The target was a radical SAM domain protein from Aquificota.

Target sequence: MRYIFGPVFSRRLGLSLGVDLVPHKICSMDCLYCEVGPTTEKTVERAEYVPLSGVKAELDEFLAFKPELDFITFSGYGEPTLHSGLGELVRYLKENYPDYRLALLTNATLLYRDDVIEDVKGIDVVLPSLDAATQPTFEKLNRPVKGLMVDDVIAGIGRLIKECDCQTWVETLFVKGINDSPEEVEKLGEVIHALKPHKWQLNTVARPPAYGVEGLSYEELKGIADRVGYPNTEIVARGGVKRRKLPLPDLKEEIYNLVVRRPCPLEEISDALGVSPEEVERAVEELKREGRVKELLFGGEPYVKGLSG

Starting binder sequence: MVDLEELRKKTFELKGLYAIYMAVYEAWEEVEEEGGSDESYPHYSDEEFRDRLLRLARSMRRVADEIEELLR

Here is the predicted structure of the unmutated complex.
């Protein structure tokens, strides 16, 4: 399959069949956190980036056996609203496969445009991103096409909520030291309260992203949610980080094997092994008493180094 | 006589069913590792995971039987 992918299981949408209309990371932005990687073509020009006939043929083939799906979702490598045929495809699916709900993941940068807002009518759930309330933060974090304004993104989400019969779940992805300042959070909160989305979803970096940015803890996200106080707020940042329960001897050996290869800070050990920082610290203290590791300060940060001995 | 067009359709259906089965199975396994099937996957209870996998397994068996009949 060239144009559809999965199905995948997502926290927000359950079992979802993906539709990738815009290949090769063609996007209106080059976000620091994007898991797809760097944008290969930064543009706001709409075009038929893949042939709609091919997309319809693949959907027809996959949906022919009537699989149980929670959503068919427009997402993928690039920004789906850049595809000039998006509206035609939405109508095709609603007419020919009415038992399936449609979702759209979008950076929202084109939603202020009449042609784009018309194309998304008929979608059941739209998940627009809003990561900044101020232009400097928008430029730093999302790195948009020159001349693209965060106020246009906000206006487009406003049009979506007012003009479409969809659920609107606004996502904010927080990156430590970039869009998480008290001042930026306050302004984001004012915008969210004014827009009144059906949900506000807080996310952060959980995996190595395109540009090596750092995520927030659950407690930091909860603090933001509590400070803003929007009633339909969810923290969705649970991907990728799992907490394992390992017997102490097994944990000690895994830590040793990791840090003998290269020195690591405690946080990196916790993340790499999926074990709580408290358990890692306890195990490291035992390894130190046994003479198997030592702590080093490197730029004021403690690192753990394995001793070959 | 083997109808290659029909065989292709059933072969693709089986592949699709298996992909869906793996997606649901891996999600359930992840939920069990996290200590329960609640907040992480709000669309699915343990009963829903089990029921979906059961229906998928039955569908894969049906399609496999159909492929066998086509190849006889």
């Amino acid at each position: 399959m060239r144009y559809i992918f999965g199905p995948v299981f997502s926290r927000r949408l359950g079992l979802s069949l993906g539709v990738d209309l815009v290949p090769h990371k063609i996007c209106s932005m080059d976000c620091l956190y994007c898991e797809v990687g760097p944008t290969t073509e930064k543009t706001v020009e709409r075009a038929e980036y893949v042939p709609l006939s091919g997309v319809k043929a693949e959907l027809d083939e996959f949906l022919a056996f009537k699989p149980e799906l929670d959503f068919i979702t427009f997402s993928g490598y690039g920004e789906p609203t850049l595809h000039s045929g998006l509206g035609e495809l939405v109508r095709y699916l609603k007419e020919n496969y009415p038992d399936y709900r449609l979702a759209l993941l979008t950076n929202a940068t084109l939603l202020y445009r009449d042609d784009v807002i018309e194309d998304v009518k008929g979608i059941d759930v739209v998940l627009p991103s809003l990561d900044a309330a101020t232009q400097p933060t928008f430029e730093k974090l999302n790195r948009p096409v020159k001349g693209l304004m965060v106020d246009d993104v906000i206006a487009g989400i406003g049009r979506l909520i007012k003009e479409c019969d969809c659920q609107t779940w606004v996502e904010t992805l927080f990156v430590k030291g970039i869009n998480d300042s008290p001042e930026e959070v306050e302004k984001l909160g004012e915008v969210i309260h004014a827009l009144k989305p059906h949900k506000w979803q807080l996310n952060t970096v959980a995996r190595p992203p395109a540009y090596g940015v750092e995520g927030l803890s659950y407690e930091e996200l909860k603090g933001i949610a509590d400070r803003v106080g929007y009633p339909n707020t969810e923290i969705v940042a649970r991907g990728g980080v799992k907490r394992r329960k390992l017997p102490l001897p097994d944990l000690k050996e895994e830590i040793y094997n990791l840090v003998v290869r290269r020195p690591c800070p405690l946080e990196e050990i916790s993340d790499a092994l999926g074990v709580s920082p408290e358990e890692v610290e306890r195990a490291v203290e035992e390894l130190k008493r046994e003479g198997r590791v030592k702590e080093l300060l490197f730029g004021g940060e403690p690192y753990v180094k394995g001793l070959s001995g | 006589m083997v109808d290659l067009e029909e065989l292709r359709k059933k072969t693709f259906e089986l592949k699709g069913l298996y992909a869906i089965y793996m997606a649901v199975y891996e999600a359930w396994e992840e939920v069990e590792e996290e200590g329960g099937s609640d907040e992480s996957y709000p669309h699915y209870s343990d009963e829903e995971f089990r029921d979906r996998l059961l229906r998928l397994a039955r569908s894969m068996r049906r399609v496999a039987d159909e492929i066998e009949e086509l190849l006889r």

Every structure and binding outcome described here was computed, and none was measured in an experiment.

The first mutation, G16A, added a methyl group in the binder's first helix, where glycine had only grazed target F62 and F65. The variant was predicted to bind better. A16 packed against both rings, although binder I20 lost its contact with target F65. The methyl probably filled a small hydrophobic gap, and alanine also favors a helix more than glycine does. This variant became the incumbent, the design on which further mutations were made.

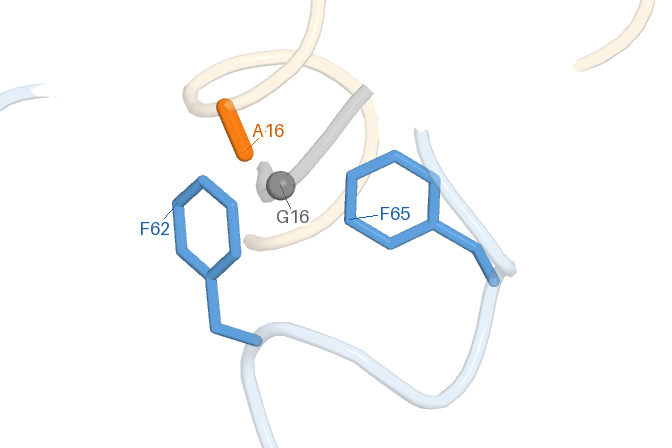
G16A beside target F62 and F65, with the old side chain gray, the new one orange and target residues blue. The close-ups each come from a single predicted structure, whose polar contacts are dashed; the description keeps to bonds found in a majority of the models.

E33N replaced a first-helix glutamate that lightly brushed target R243. Modelled affinity was neither gained nor lost. N33 made no lasting contact, which suggested that this peripheral charge had contributed little. E33 stayed.

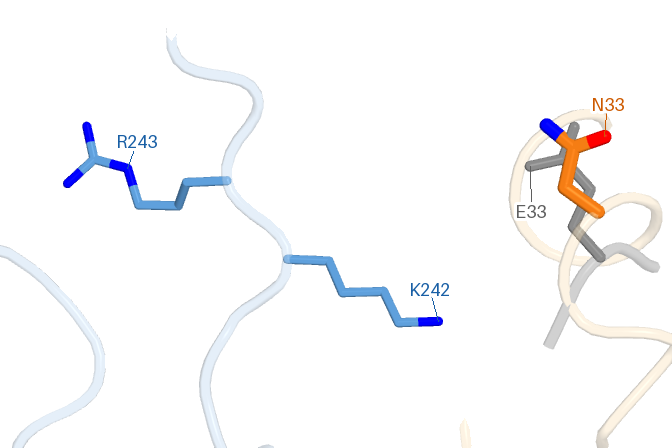
E33N with target K242 and R243.

Next came I20M with S40A. Binder I20 had rested on target P7 and F62, while S40, in the loop between the helices, skimmed target R11. Predicted binding strength was higher than for the incumbent. M20 reached across target P7, L15, F65, P67 and E68, whereas A40 remained marginal. Binder Y44 moved its hydrogen bond from target D70 to the backbone of target G14, and binder R52 settled against target F9. Long, flexible methionine plausibly fitted this broad patch better than branched isoleucine, though neither mutation was tested alone. Both were carried forward.

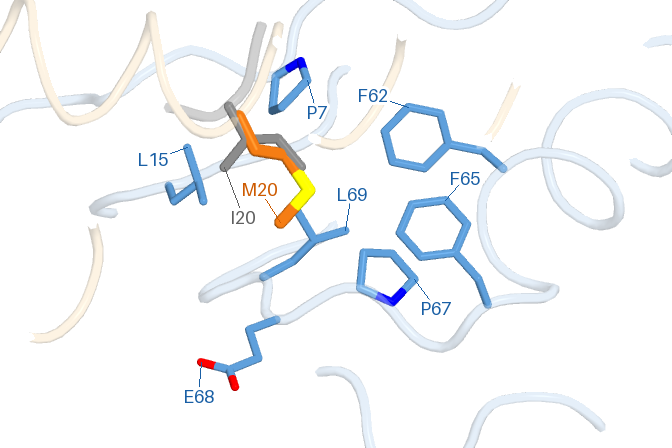
I20M among target P7, L15, F62, F65, P67, E68 and L69.

E13D, E29A, Y44I and F49K were tried together. Binder E13 had lain against target F65, and E29 had no stable partner. Binder Y44 and F49 both pressed on target F9, with Y44 also bonded to target G14. The combination produced weaker computed binding and was dropped. D13, I44 and K49 kept their respective contacts with target F65 and F9, but the hydrogen bond vanished, the binder shifted, and its V24 and Y41 came off F9. Removing aromatic rings may have loosened the cluster around that residue.

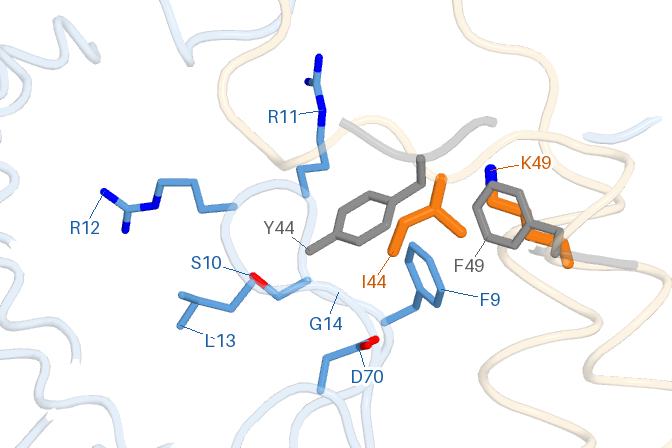
Y44I and F49K with target F9, S10, R11, R12, L13, G14 and D70.

E32M and D46I each replaced an acidic helix residue that had no regular contact with the target. The variant was predicted to bind about equally well, so the incumbent stood. Neither new side chain engaged the target, which probably left the added hydrophobic surface with nothing to contribute.

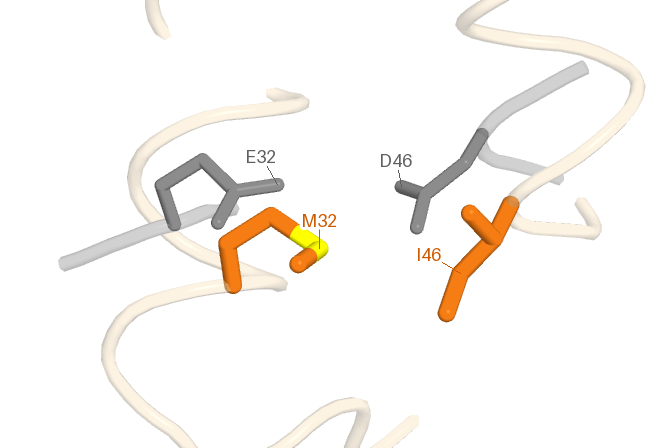
E32M and D46I, with no target residue near enough to draw.

Another variant combined E26Q, E39Q, Y41D and R55Q. Neither glutamate had a steady partner, but binder Y41 had packed against target F9, S10 and R11, and binder R55 had formed a salt bridge with target E68. A large loss of predicted affinity resulted, and the variant was discarded. D41 lay near the like charge of target E234, Q55 hardly reached target E68, and the binder moved, losing some packing at M20 and V24. Charge repulsion probably compounded the loss of the ring and the salt bridge.

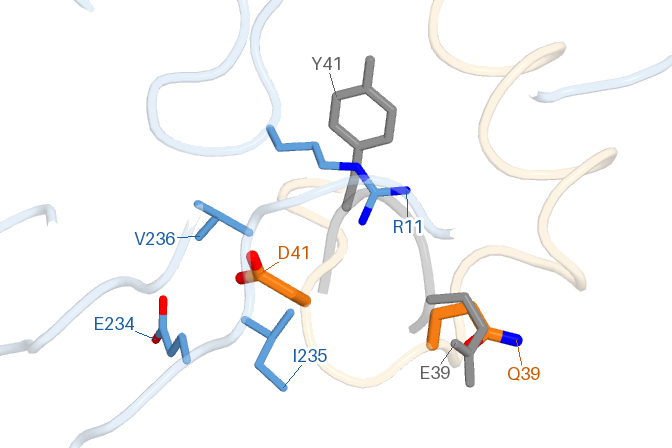
Y41D and E39Q with target R11, E234, I235 and V236, the old binder overlaid on the new pose.

D38K reversed the charge of a loop residue with no persistent target contact. Computed binding strength seemed level with the incumbent, which was retained. K38 found no partner either. Elsewhere, binder E30 gained a salt bridge to target R238 and binder Y41 left target S10, with no evident net effect.

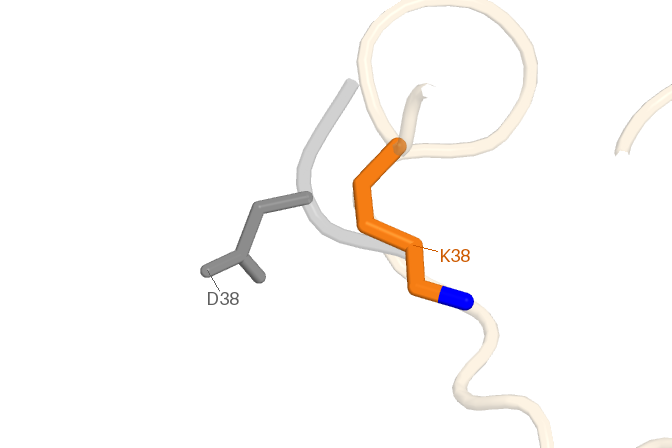
D38K, with no target residue close enough to show.

F12M, E34D, E39D and Y41F followed. Binder F12 had packed against target M1, E61 and F62, and binder E34 had paired with target R11 and R238. In the loop, E39 was free and Y41 covered target F9, S10 and R11. These mutations produced weaker modelled binding and were not kept. F41 preserved the tyrosine's packing, but M12 only grazed target E61, D34 lost both salt bridges, and binder R52 left target F9. The missing ring at 12 and shorter reach at 34 were plausible causes.

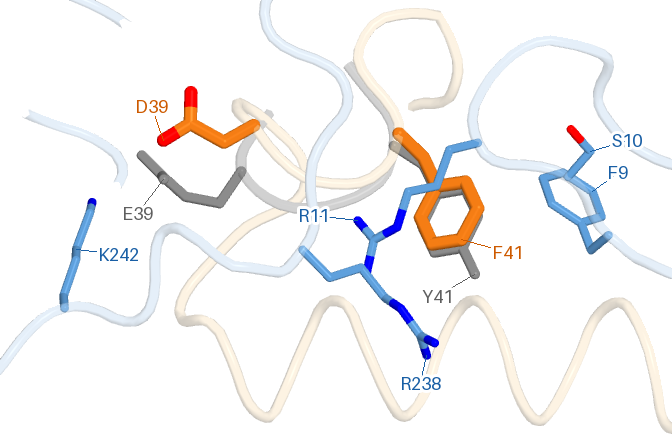
Y41F and E39D with target F9, S10, R11, R238 and K242.

E13V, A19D, Y41Q and R55S were then combined. Binder E13 had touched target F65, A19 had skimmed target G6 and P7, Y41 had covered target F9 through R11, and R55 had paired with target E68. The variant was predicted to bind worse and was set aside. V13 still met target F65, but D19 had no partner, and Q41 and S55 made only glancing contacts. The binder shifted, and its Y44 lost the bond to target G14. Losing the ring at 41 and the charge at 55 again offered a likely explanation, though their effects were never separated.

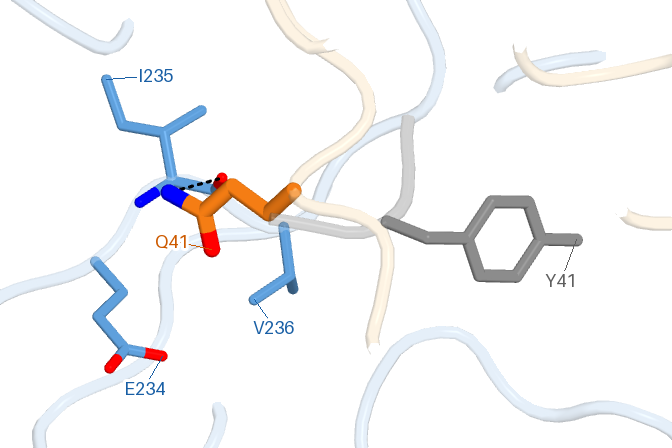
Y41Q with target E234, I235 and V236, the old binder overlaid on the new pose.

E32M was also tested alone, at a position without steady target contact. Predicted affinity neither rose nor fell, and E32 remained. M32 stayed unengaged, and a new hydrogen bond from the backbone of binder A40 to target R11 brought no apparent benefit.

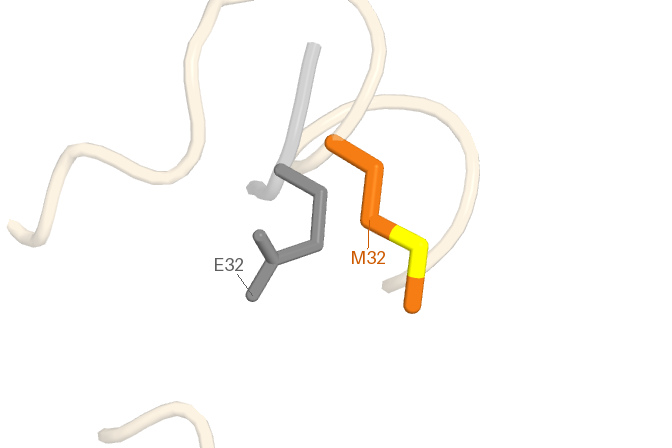
E32M, with no target residue within drawing range.

E13F and R52K altered one residue in each helix. Binder E13 had leaned on target F65, while R52 both packed against target F9 and formed a salt bridge with target D70. Computed binding strength was far lower than for the incumbent, which stayed. F13 touched target F65 and P67, and K52 kept the salt bridge but lost the packing. The binder shifted, shedding contacts at its F12, M20 and A23. The bulky new ring may have displaced the first helix, or lysine may have been a poor substitute for arginine's flat guanidinium group.

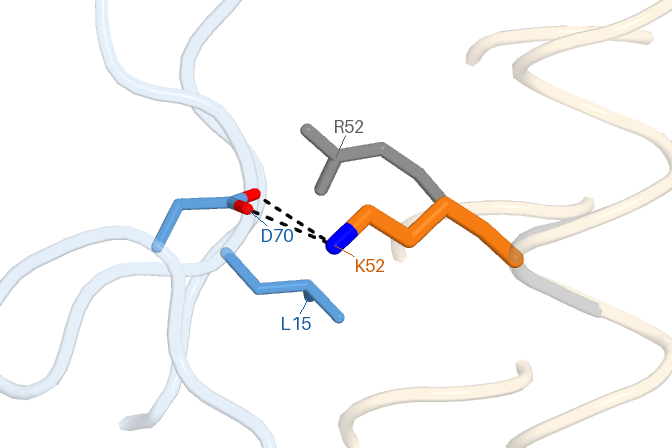
R52K with target L15 and D70, the old binder overlaid on the new pose.

F12S removed the ring lying on target M1, E61 and F62, and M20L replaced the methionine spanning target P7, L15, F65, P67 and E68. The pair produced weaker predicted binding and was dropped. S12 scarcely met target E61, and L20 fell short of target P67 and E68, although binder A19 gained packing on target P7. Reduced coverage at either mutated site could have been responsible.

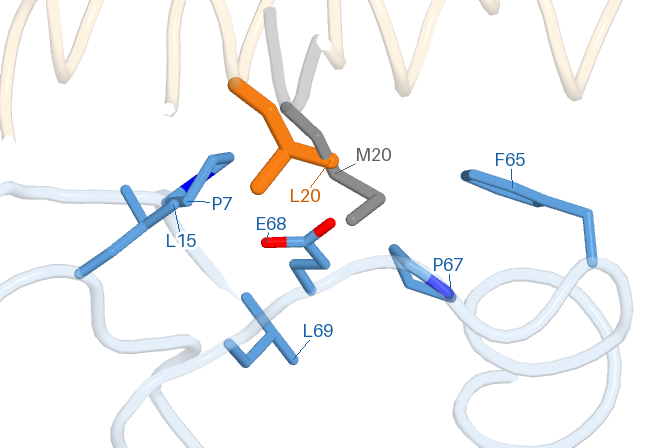
M20L with target P7, L15, F65, P67, E68 and L69.

F49Y added a hydroxyl to a second-helix ring that rested on target F9. The variant was expected to bind worse, so F49 was retained. Y49 still touched F9, but the binder shifted, pulling its V24 and Y41 off that residue and its M20 off target F65. New contacts, including binder H43 with target L13, did not compensate. This single mutation suggested that the cluster accommodated a polar tip poorly at 49.

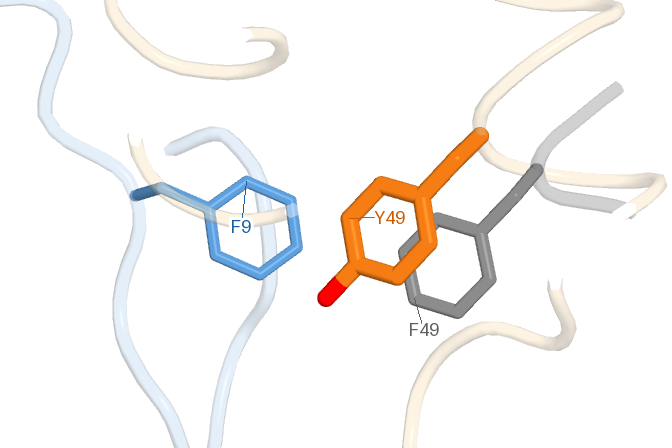
F49Y beside target F9.

M20G and A23N changed the methionine stretched between target P7, L15, F65, P67 and E68, and an alanine seated on target V8. Much of the modelled affinity was lost, and neither mutation was kept. N23 hydrogen-bonded to the backbone of target P7 and F9, but G20 made only faint contact with target P7 and L15. The new polar bonds apparently could not replace methionine's packing, and glycine may also have destabilized the helix.

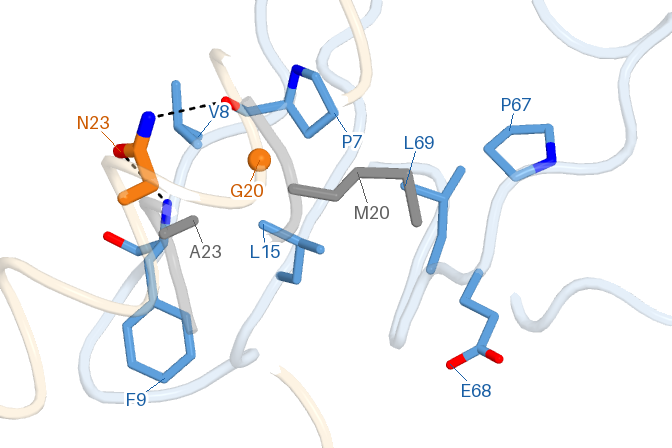
M20G and A23N with target P7, V8, F9, L15, P67, E68 and L69.

F12Y, V31A, D38K and V63A came together. Of the original residues, only F12 had consistently touched the target, at M1, E61 and F62. Predicted binding strength exceeded the incumbent's, and all four mutations were carried forward. Y12 packed against target E61 and F62, while the other three made no steady contact. The backbone of binder A40 bonded to target R11, but both that bond and D38K had appeared earlier without benefit. The contacts therefore did not explain the gain.

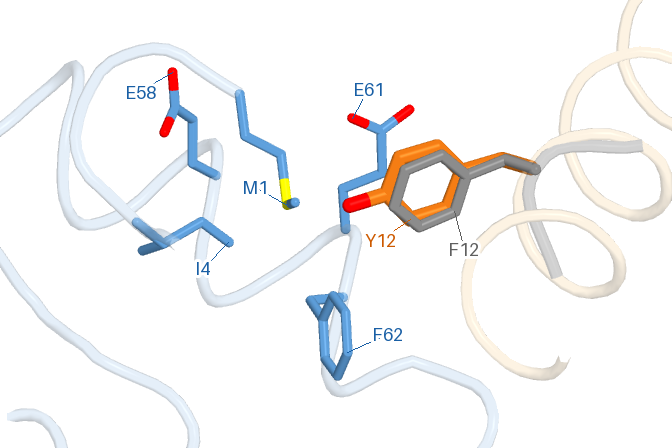
F12Y with target M1, I4, E58, E61 and F62.

M20A, A27L, E39N and H43Y were made on this new incumbent. Binder M20 had covered target P7, L15, F62, F65, P67 and E68, and A27 had sat on target F9. In the loop, E39 was free and H43 brushed target R11 and E234. The combination produced far weaker computed binding and was rejected. The binder could not be placed reliably, so its new contacts were unknown. Lost packing at 20 and crowding at 27 were possible causes.

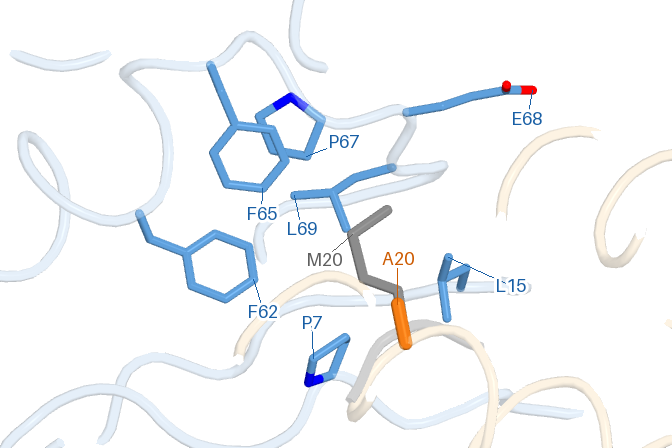
M20A with target P7, L15, F62, F65, P67, E68 and L69, the variant overlaid on the earlier design's pose.

The best design overall carried F12Y, G16A, I20M, V31A, D38K, S40A and V63A. It had a confidently modelled interface and was predicted to bind far better than the starting binder.

Final binder sequence: MVDLEELRKKTYELKALYAMYMAVYEAWEEAEEEGGSKEAYPHYSDEEFRDRLLRLARSMRRAADEIEELLR

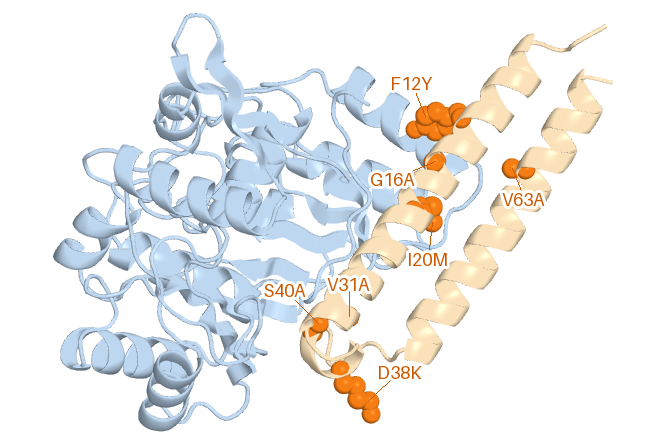
The final complex, with the target pale blue, the binder pale orange and side chains that differ from the start as orange spheres.

The predictions favored a binder that covered two hydrophobic areas of the target. Around target F62 and F65, they preferred an aromatic ring at binder position 12, alanine over glycine at 16, and a long, flexible methionine at 20 that also reached target P7, L15 and P67. Around target F9, they favored a cluster of binder Y41, Y44, F49 and R52, alongside the smaller V24 and A27, with Y44 bonded to the backbone of target G14. Complementary charges bordered these areas: binder R8, R52 and R55 paired with target E61, D70 and E68, respectively, and binder E30 and E34 with target R11.

The predictions argued against tyrosine at binder position 49. With less certainty, because the mutations came in groups, they also disfavored shortening 20 or 34, removing the rings at 12, 41, 44 or 49, replacing the arginines at 52 or 55, and placing an acid near target E234. Hydrophobic side chains added at positions that did not touch the target brought no predicted gain.